The target was a phage tail tube protein, or possibly one domain of it, and the binder was a 121-residue nanobody.

Target sequence: MARIGGTCYFKVDGQQLSLTGGIEVPMNTKLNDDIIGMDGSVDRKETHRAPYIKGTFKVPKDFPAGKITTSDDMTITAELANGQVYVLSSAWLHGEANHNAEEGTADLEFHGEEGGYQ

Starting nanobody: QVQLVESGGGSVQAGGSLRLSCAASGVTDSITAMGWFRQAPGKQREFVAAIDVGNGITYYADSVKGRFTITRDNAKNTMYLQMDSLKPEDTAVYYCNAKVRLSSDYYRIYWGQGTQVTVSS

The site comprised helical target residues A65–K67, T69 and T70, strand residue L93, and loop residues R44–E46, S71–D73 and H94–A97. Numbering is sequential along each chain and follows no antibody scheme. Nothing was measured in the laboratory: all structures and outcomes were computed. Each candidate was made from the running best and compared with it.

## Candidate 1: A33G+I109L

Binder A33 in CDR1 grazed target T70, and I109 in CDR3 lay against the same threonine. The pair was predicted to impair binding severely, and the starting design remained the running best. No reliable pose emerged. Glycine may have loosened CDR1, or leucine's different branching may have fitted poorly, but the two effects could not be separated.

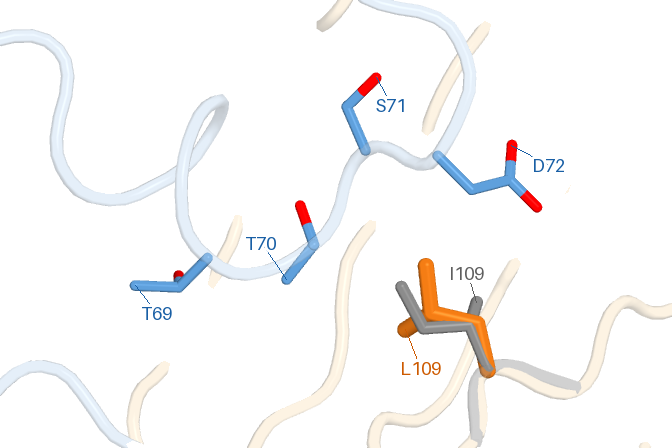
I109L overlaid on the earlier pose near target T69–D72, with the old side chain gray, the new one orange and target residues blue. Dashes in these pictures mark polar contacts in a single prediction; the text counts only contacts that most of the models share.

## Candidate 2: S104E

Binder S104 in CDR3 had no persistent contact with the target. Its replacement came out ahead in the prediction and was carried forward. The glutamate also stayed clear of the target, so the contacts did not explain the gain.

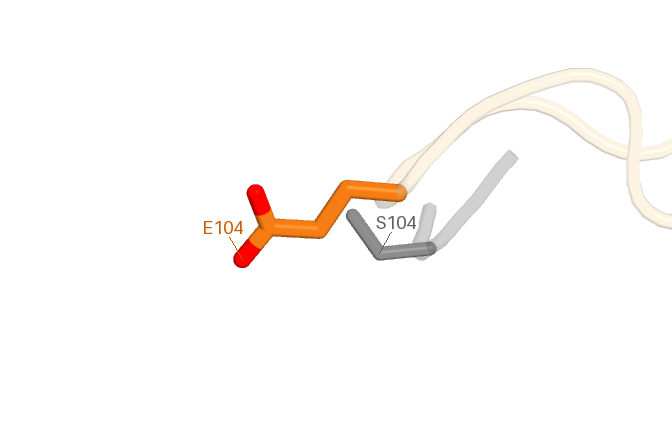
S104E, with no target residue close enough to be drawn.

## Candidate 3: S30R+D52I

Neither binder S30 in CDR1 nor D52 in CDR2 touched the target consistently. Together, the replacements were predicted to improve binding greatly, and both entered the running best.

R30 remained out of contact, while I52 brushed target T69. Binder K99 gained a hydrogen bond to the T69 backbone, and Y107 formed one to target E96, as it had in the starting design. Removing a carboxylate from the interface edge and adding positive charge may have suited a site containing D72, D73 and E96, although neither replacement was tested alone.

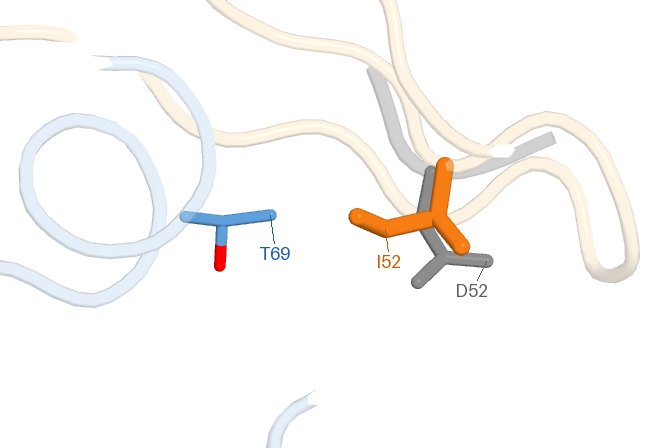
D52I beside target T69.

## Candidate 4: T32V+Y106W

Binder T32 in CDR1 rested against target E96, and Y106 in CDR3 lightly touched V42. Predicted binding was essentially unchanged, and neither replacement was kept. V32 preserved the E96 contact, consistent with valine resembling threonine in shape. W106 found no steady partner, and binder I109 lost its contact with target D72.

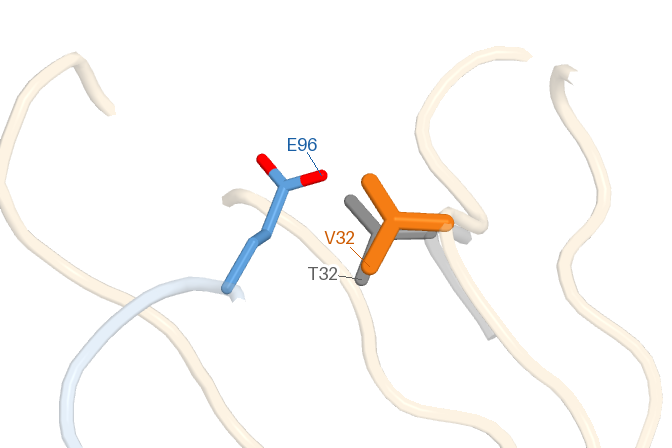
T32V beside target E96.

## Candidate 5: T32Y

Binder T32, whose short side chain reached only target E96, was replaced with tyrosine. This was predicted to stabilize the complex, and the candidate became the running best. Y32 lay against both T69 and E96 and formed a hydrogen bond to the backbone of target A97. The ring probably bridged the helix and the loop while placing its hydroxyl at a distance that threonine could not span.

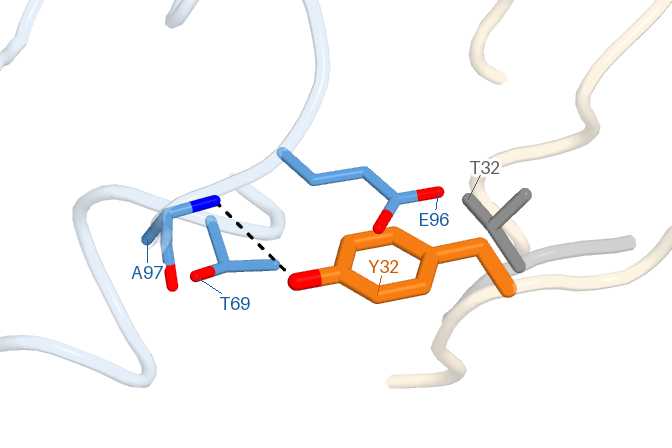
T32Y with target T69, E96 and A97.

## Candidate 6: Y32W

Binder Y32 contacted target T69 and E96 and was hydrogen-bonded to the A97 backbone. Tryptophan came out behind in the prediction, so tyrosine stayed. W32 retained both packing contacts but lacked the hydrogen bond, and a new salt bridge between binder R101 and target E96 did not compensate. The position of the tyrosine hydroxyl appeared to matter more than additional aromatic surface.

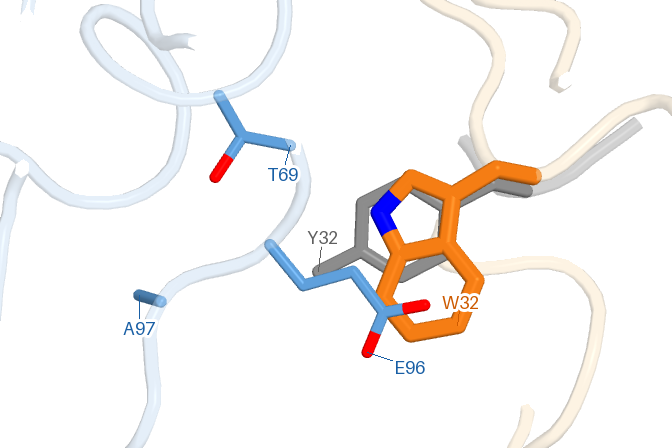
Y32W with target T69, E96 and A97.

## Candidate 7: D105A+Y107G

In CDR3, binder D105 skimmed target E46 and H94, while Y107 covered G95 and E96 and was hydrogen-bonded to E96. The prediction placed this candidate far behind, and it was discarded.

G107 made no lasting contact, and binder Y32 no longer lay against T69. Several interactions appeared: hydrogen bonds from the A105 backbone to target H94 and from Y32 to the G95 backbone, an R101 salt bridge with E96, and I109 contact with T70. Loss of the Y107 side chain was the likeliest cause of the decline, though this pair did not isolate it.

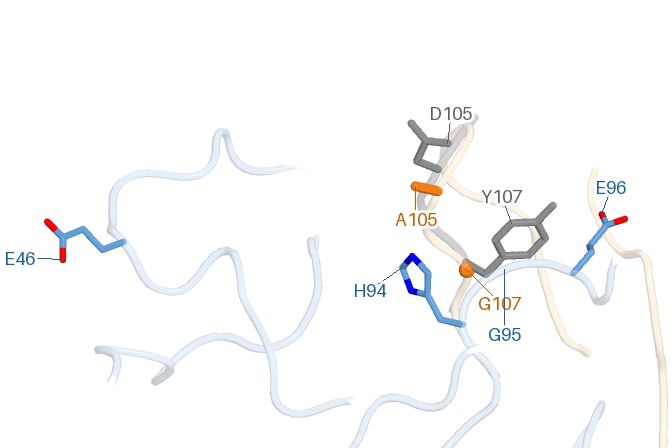
Y107G and D105A near target E46 and H94–E96.

## Candidate 8: Y107V

Here binder Y107, with its contacts to target G95 and E96, was replaced alone. Valine was predicted to destabilize the complex sharply, and the running best stood. The nanobody could not be placed with confidence. Like glycine, valine lacks both a flat ring to lie over G95 and a hydroxyl to bond with E96, which plausibly accounted for the loss.

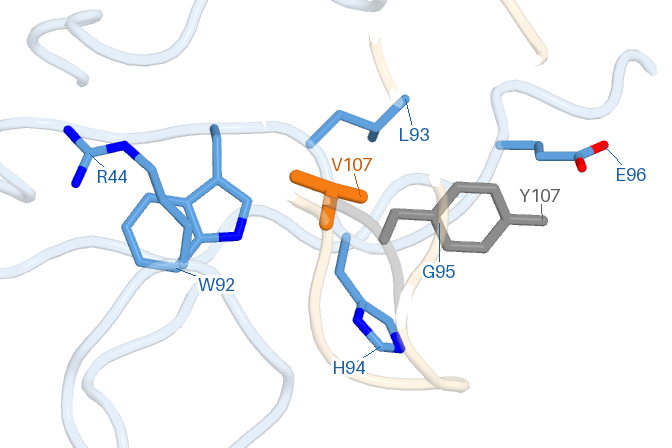
Y107V overlaid on the earlier pose near target R44 and W92–E96.

## Candidate 9: G35Y+Y106G

Binder G35 in CDR1 just reached target T70, and Y106 now leaned on K45. A large impairment of binding was predicted, and the pair was dropped. No dependable pose was obtained. A tyrosine where glycine already approached the target could have crowded T70, while G106 would have removed the K45 contact and made CDR3 more flexible.

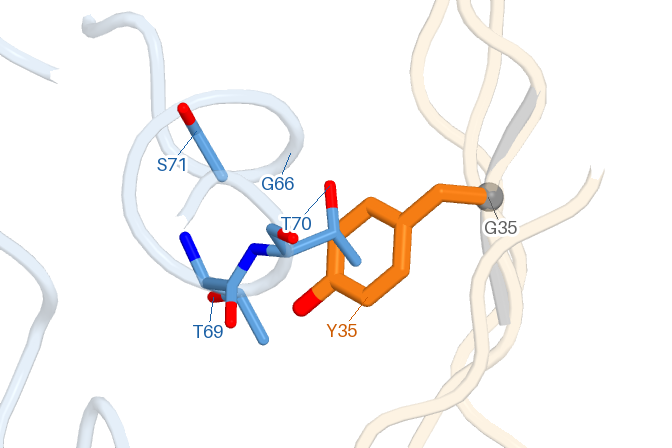
G35Y overlaid on the earlier pose near target G66 and T69–S71.

## Candidate 10: Y32T+I109N

Binder Y32 engaged target T69, E96 and A97, and I109 sat against D72. This combination fell far behind in the prediction and was not retained. Its binding mode was unresolved. Restoring T32 presumably surrendered the earlier gain, but the sequence differed from candidate 3 only by I109N. That comparison implicated the polar asparagine as a poor substitute for isoleucine.

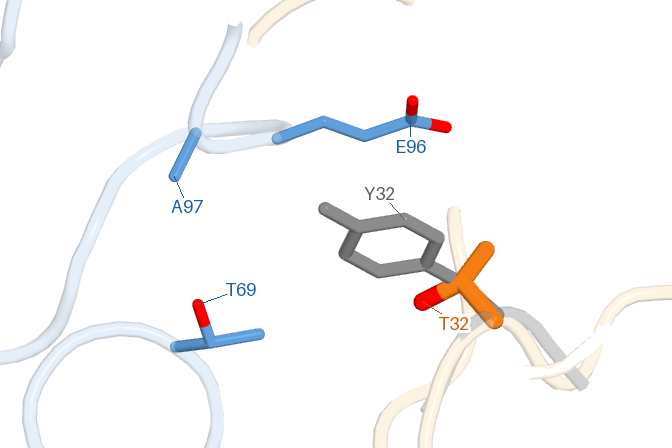
Y32T overlaid on the earlier pose near target T69, E96 and A97.

## Candidate 11: Y59A+Y106G

Binder Y59 in CDR2 lay over target A65 and G66, while Y106 contacted K45. Replacing both was predicted to destabilize the complex greatly, so both tyrosines stayed. The model found no convincing pose. Small helical residues leave a surface that a ring can cover closely, and alanine probably could not reach it. However, Y106G was never tested alone and may have contributed.

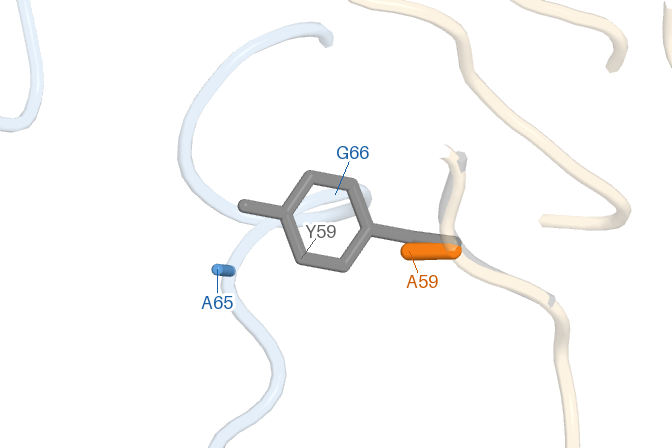
Y59A overlaid on the earlier pose near target A65 and G66.

## Candidate 12: N97Y

Binder N97, at the base of CDR3, formed a hydrogen bond to the backbone of target T70. With tyrosine, binding was predicted to be much impaired, and N97 was retained. No trustworthy arrangement of the complex emerged. The larger side chain probably both lost this short-range bond and crowded the end of the target helix.

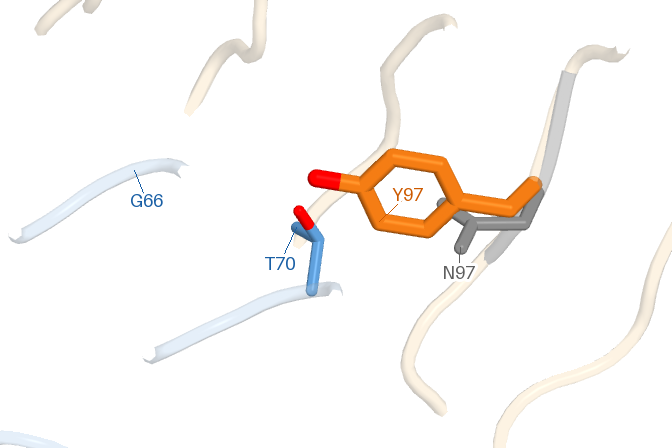
N97Y overlaid on the earlier pose near target G66 and T70.

## Candidate 13: A50P+D105S

Binder A50 in CDR2 fitted against target G66, and D105 made glancing contact with E46 and H94. The candidate came out far behind in the prediction and was set aside. Its pose remained uncertain. Proline, which lacks a backbone NH, may have distorted the strand facing G66, but a contribution from D105S could not be excluded.

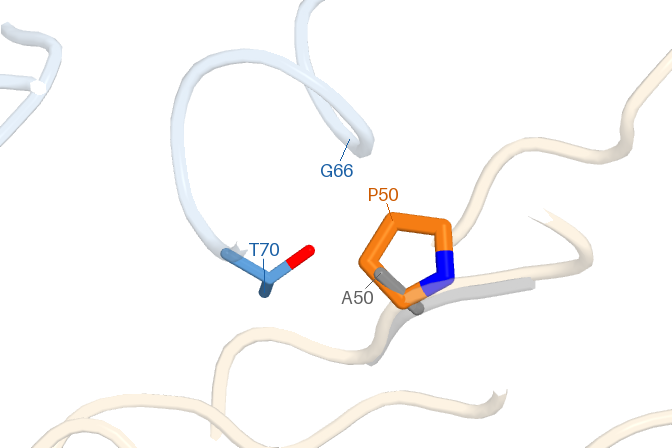
A50P overlaid on the earlier pose near target G66 and T70.

## Candidate 14: R101Q

Binder R101 in CDR3 made only marginal contact with target E96. Glutamine left predicted binding about level and was not adopted. Q101 grazed E96 in the same way, suggesting that the positive charge contributed little despite the nearby carboxylate.

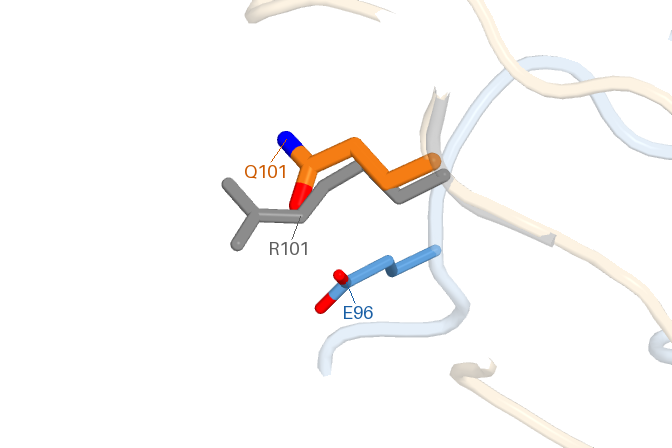
R101Q beside target E96.

## Candidate 15: Y106L

Binder Y106 rested on target K45. Exchanging it for leucine had no appreciable predicted effect, and the running best was unchanged. L106 had no consistent target contact, so the interaction with K45 appeared dispensable. This agreed with the tolerance of tryptophan in candidate 4, but did not establish whether the loop could accept glycine.

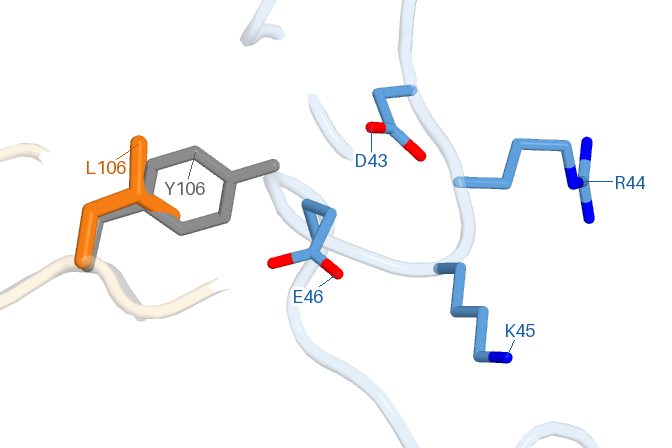
Y106L near target D43–E46.

## Candidate 16: I109S

Binder I109, lying against target D72, was replaced with a small polar residue. Serine was predicted to impair binding heavily and was rejected. The model gave no reliable placement. As with asparagine, a potential hydrogen-bond donor near the aspartate apparently could not make up for the loss of a branched hydrophobic side chain.

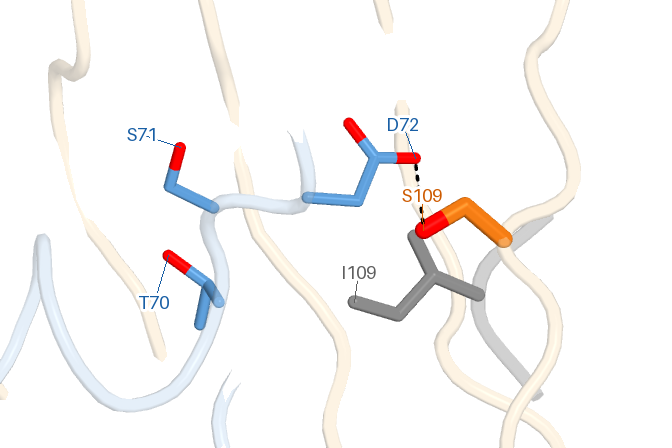
I109S overlaid on the earlier pose near target T70–D72.

## Candidate 17: I109R

The same binder isoleucine, adjoining target D72, was replaced with a long, positively charged residue. The prediction put arginine far behind, and I109 remained. No credible pose was available in which to assess a salt bridge. Together with the serine, asparagine and paired leucine results, this suggested a need for isoleucine's compact, nonpolar shape, which may also support the CDR3 conformation.

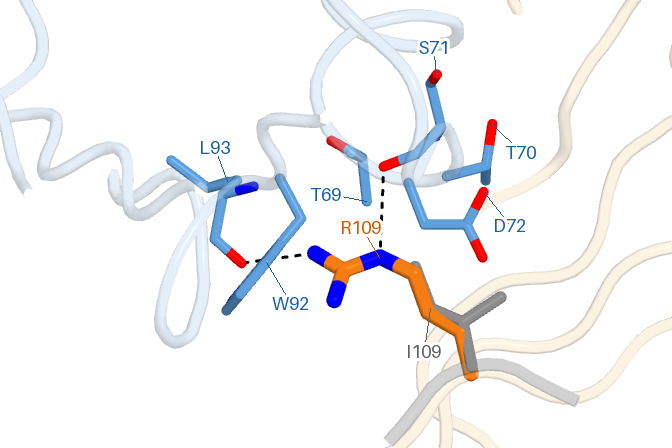
I109R overlaid on the earlier pose near target T69–D72, W92 and L93.

## Candidate 18: Y32F+D105W

Binder Y32 touched target T69 and E96 and bonded to the A97 backbone, while D105 brushed E46 and H94. The pair was predicted to destabilize the complex and was not carried forward. F32 kept the packing contacts without the hydrogen bond, and W105 only grazed H94. The result echoed Y32W in pointing to the hydroxyl, although D105W may have shared responsibility.

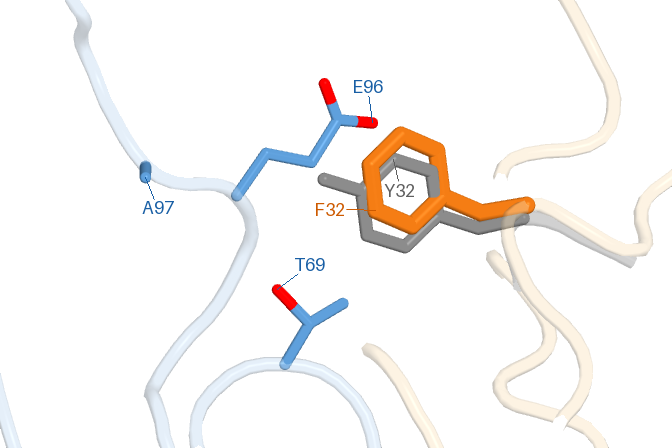
Y32F with target T69, E96 and A97.

## Final design and preferences of the target

The overall best was candidate 5, carrying S30R+T32Y+D52I+S104E. It came out far ahead of the starting nanobody in the prediction, with a confidently modelled interface.

Final sequence: QVQLVESGGGSVQAGGSLRLSCAASGVTDRIYAMGWFRQAPGKQREFVAAIIVGNGITYYADSVKGRFTITRDNAKNTMYLQMDSLKPEDTAVYYCNAKVRLSEDYYRIYWGQGTQVTVSS

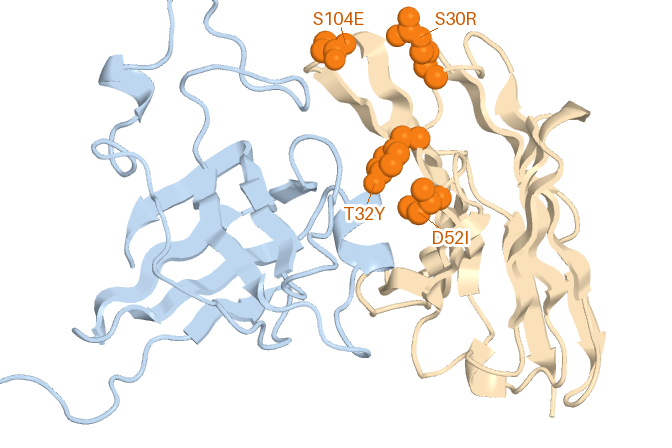
The whole final complex, with the target pale blue, the binder pale orange and side chains differing from the start shown as orange spheres.

The predictions favored tyrosines at binder positions 32 and 107, each combining ring contact with a hydrogen bond, to the target A97 backbone and E96 respectively. They also favored a compact polar N97 for the T70 backbone and isoleucine at 109 beside D72. Paired replacements gave weaker support for small residues at 35 and 50 and an aromatic residue at 59, over A65 and G66.

Four interface residues were never varied. Binder F37 contacted target T70 and S71, F47 contacted G66 and K67, K99 bonded to the L93 and G95 backbones, and W111 lay against and bonded to D72. At the periphery, R30 with I52, and E104, were favored despite little direct contact, while positions 101 and 106 tolerated some change.

The predictions argued against shrinking Y107, losing the Y32 hydroxyl, placing a bulky ring at 97, or putting polar or charged residues at 109. More tentatively, they disfavored bulk at 35 and proline at 50. Overall, they favored close shape matching and well-placed hydrogen bonds, many to the target backbone, over attempts to pair charges directly with D72 or E96.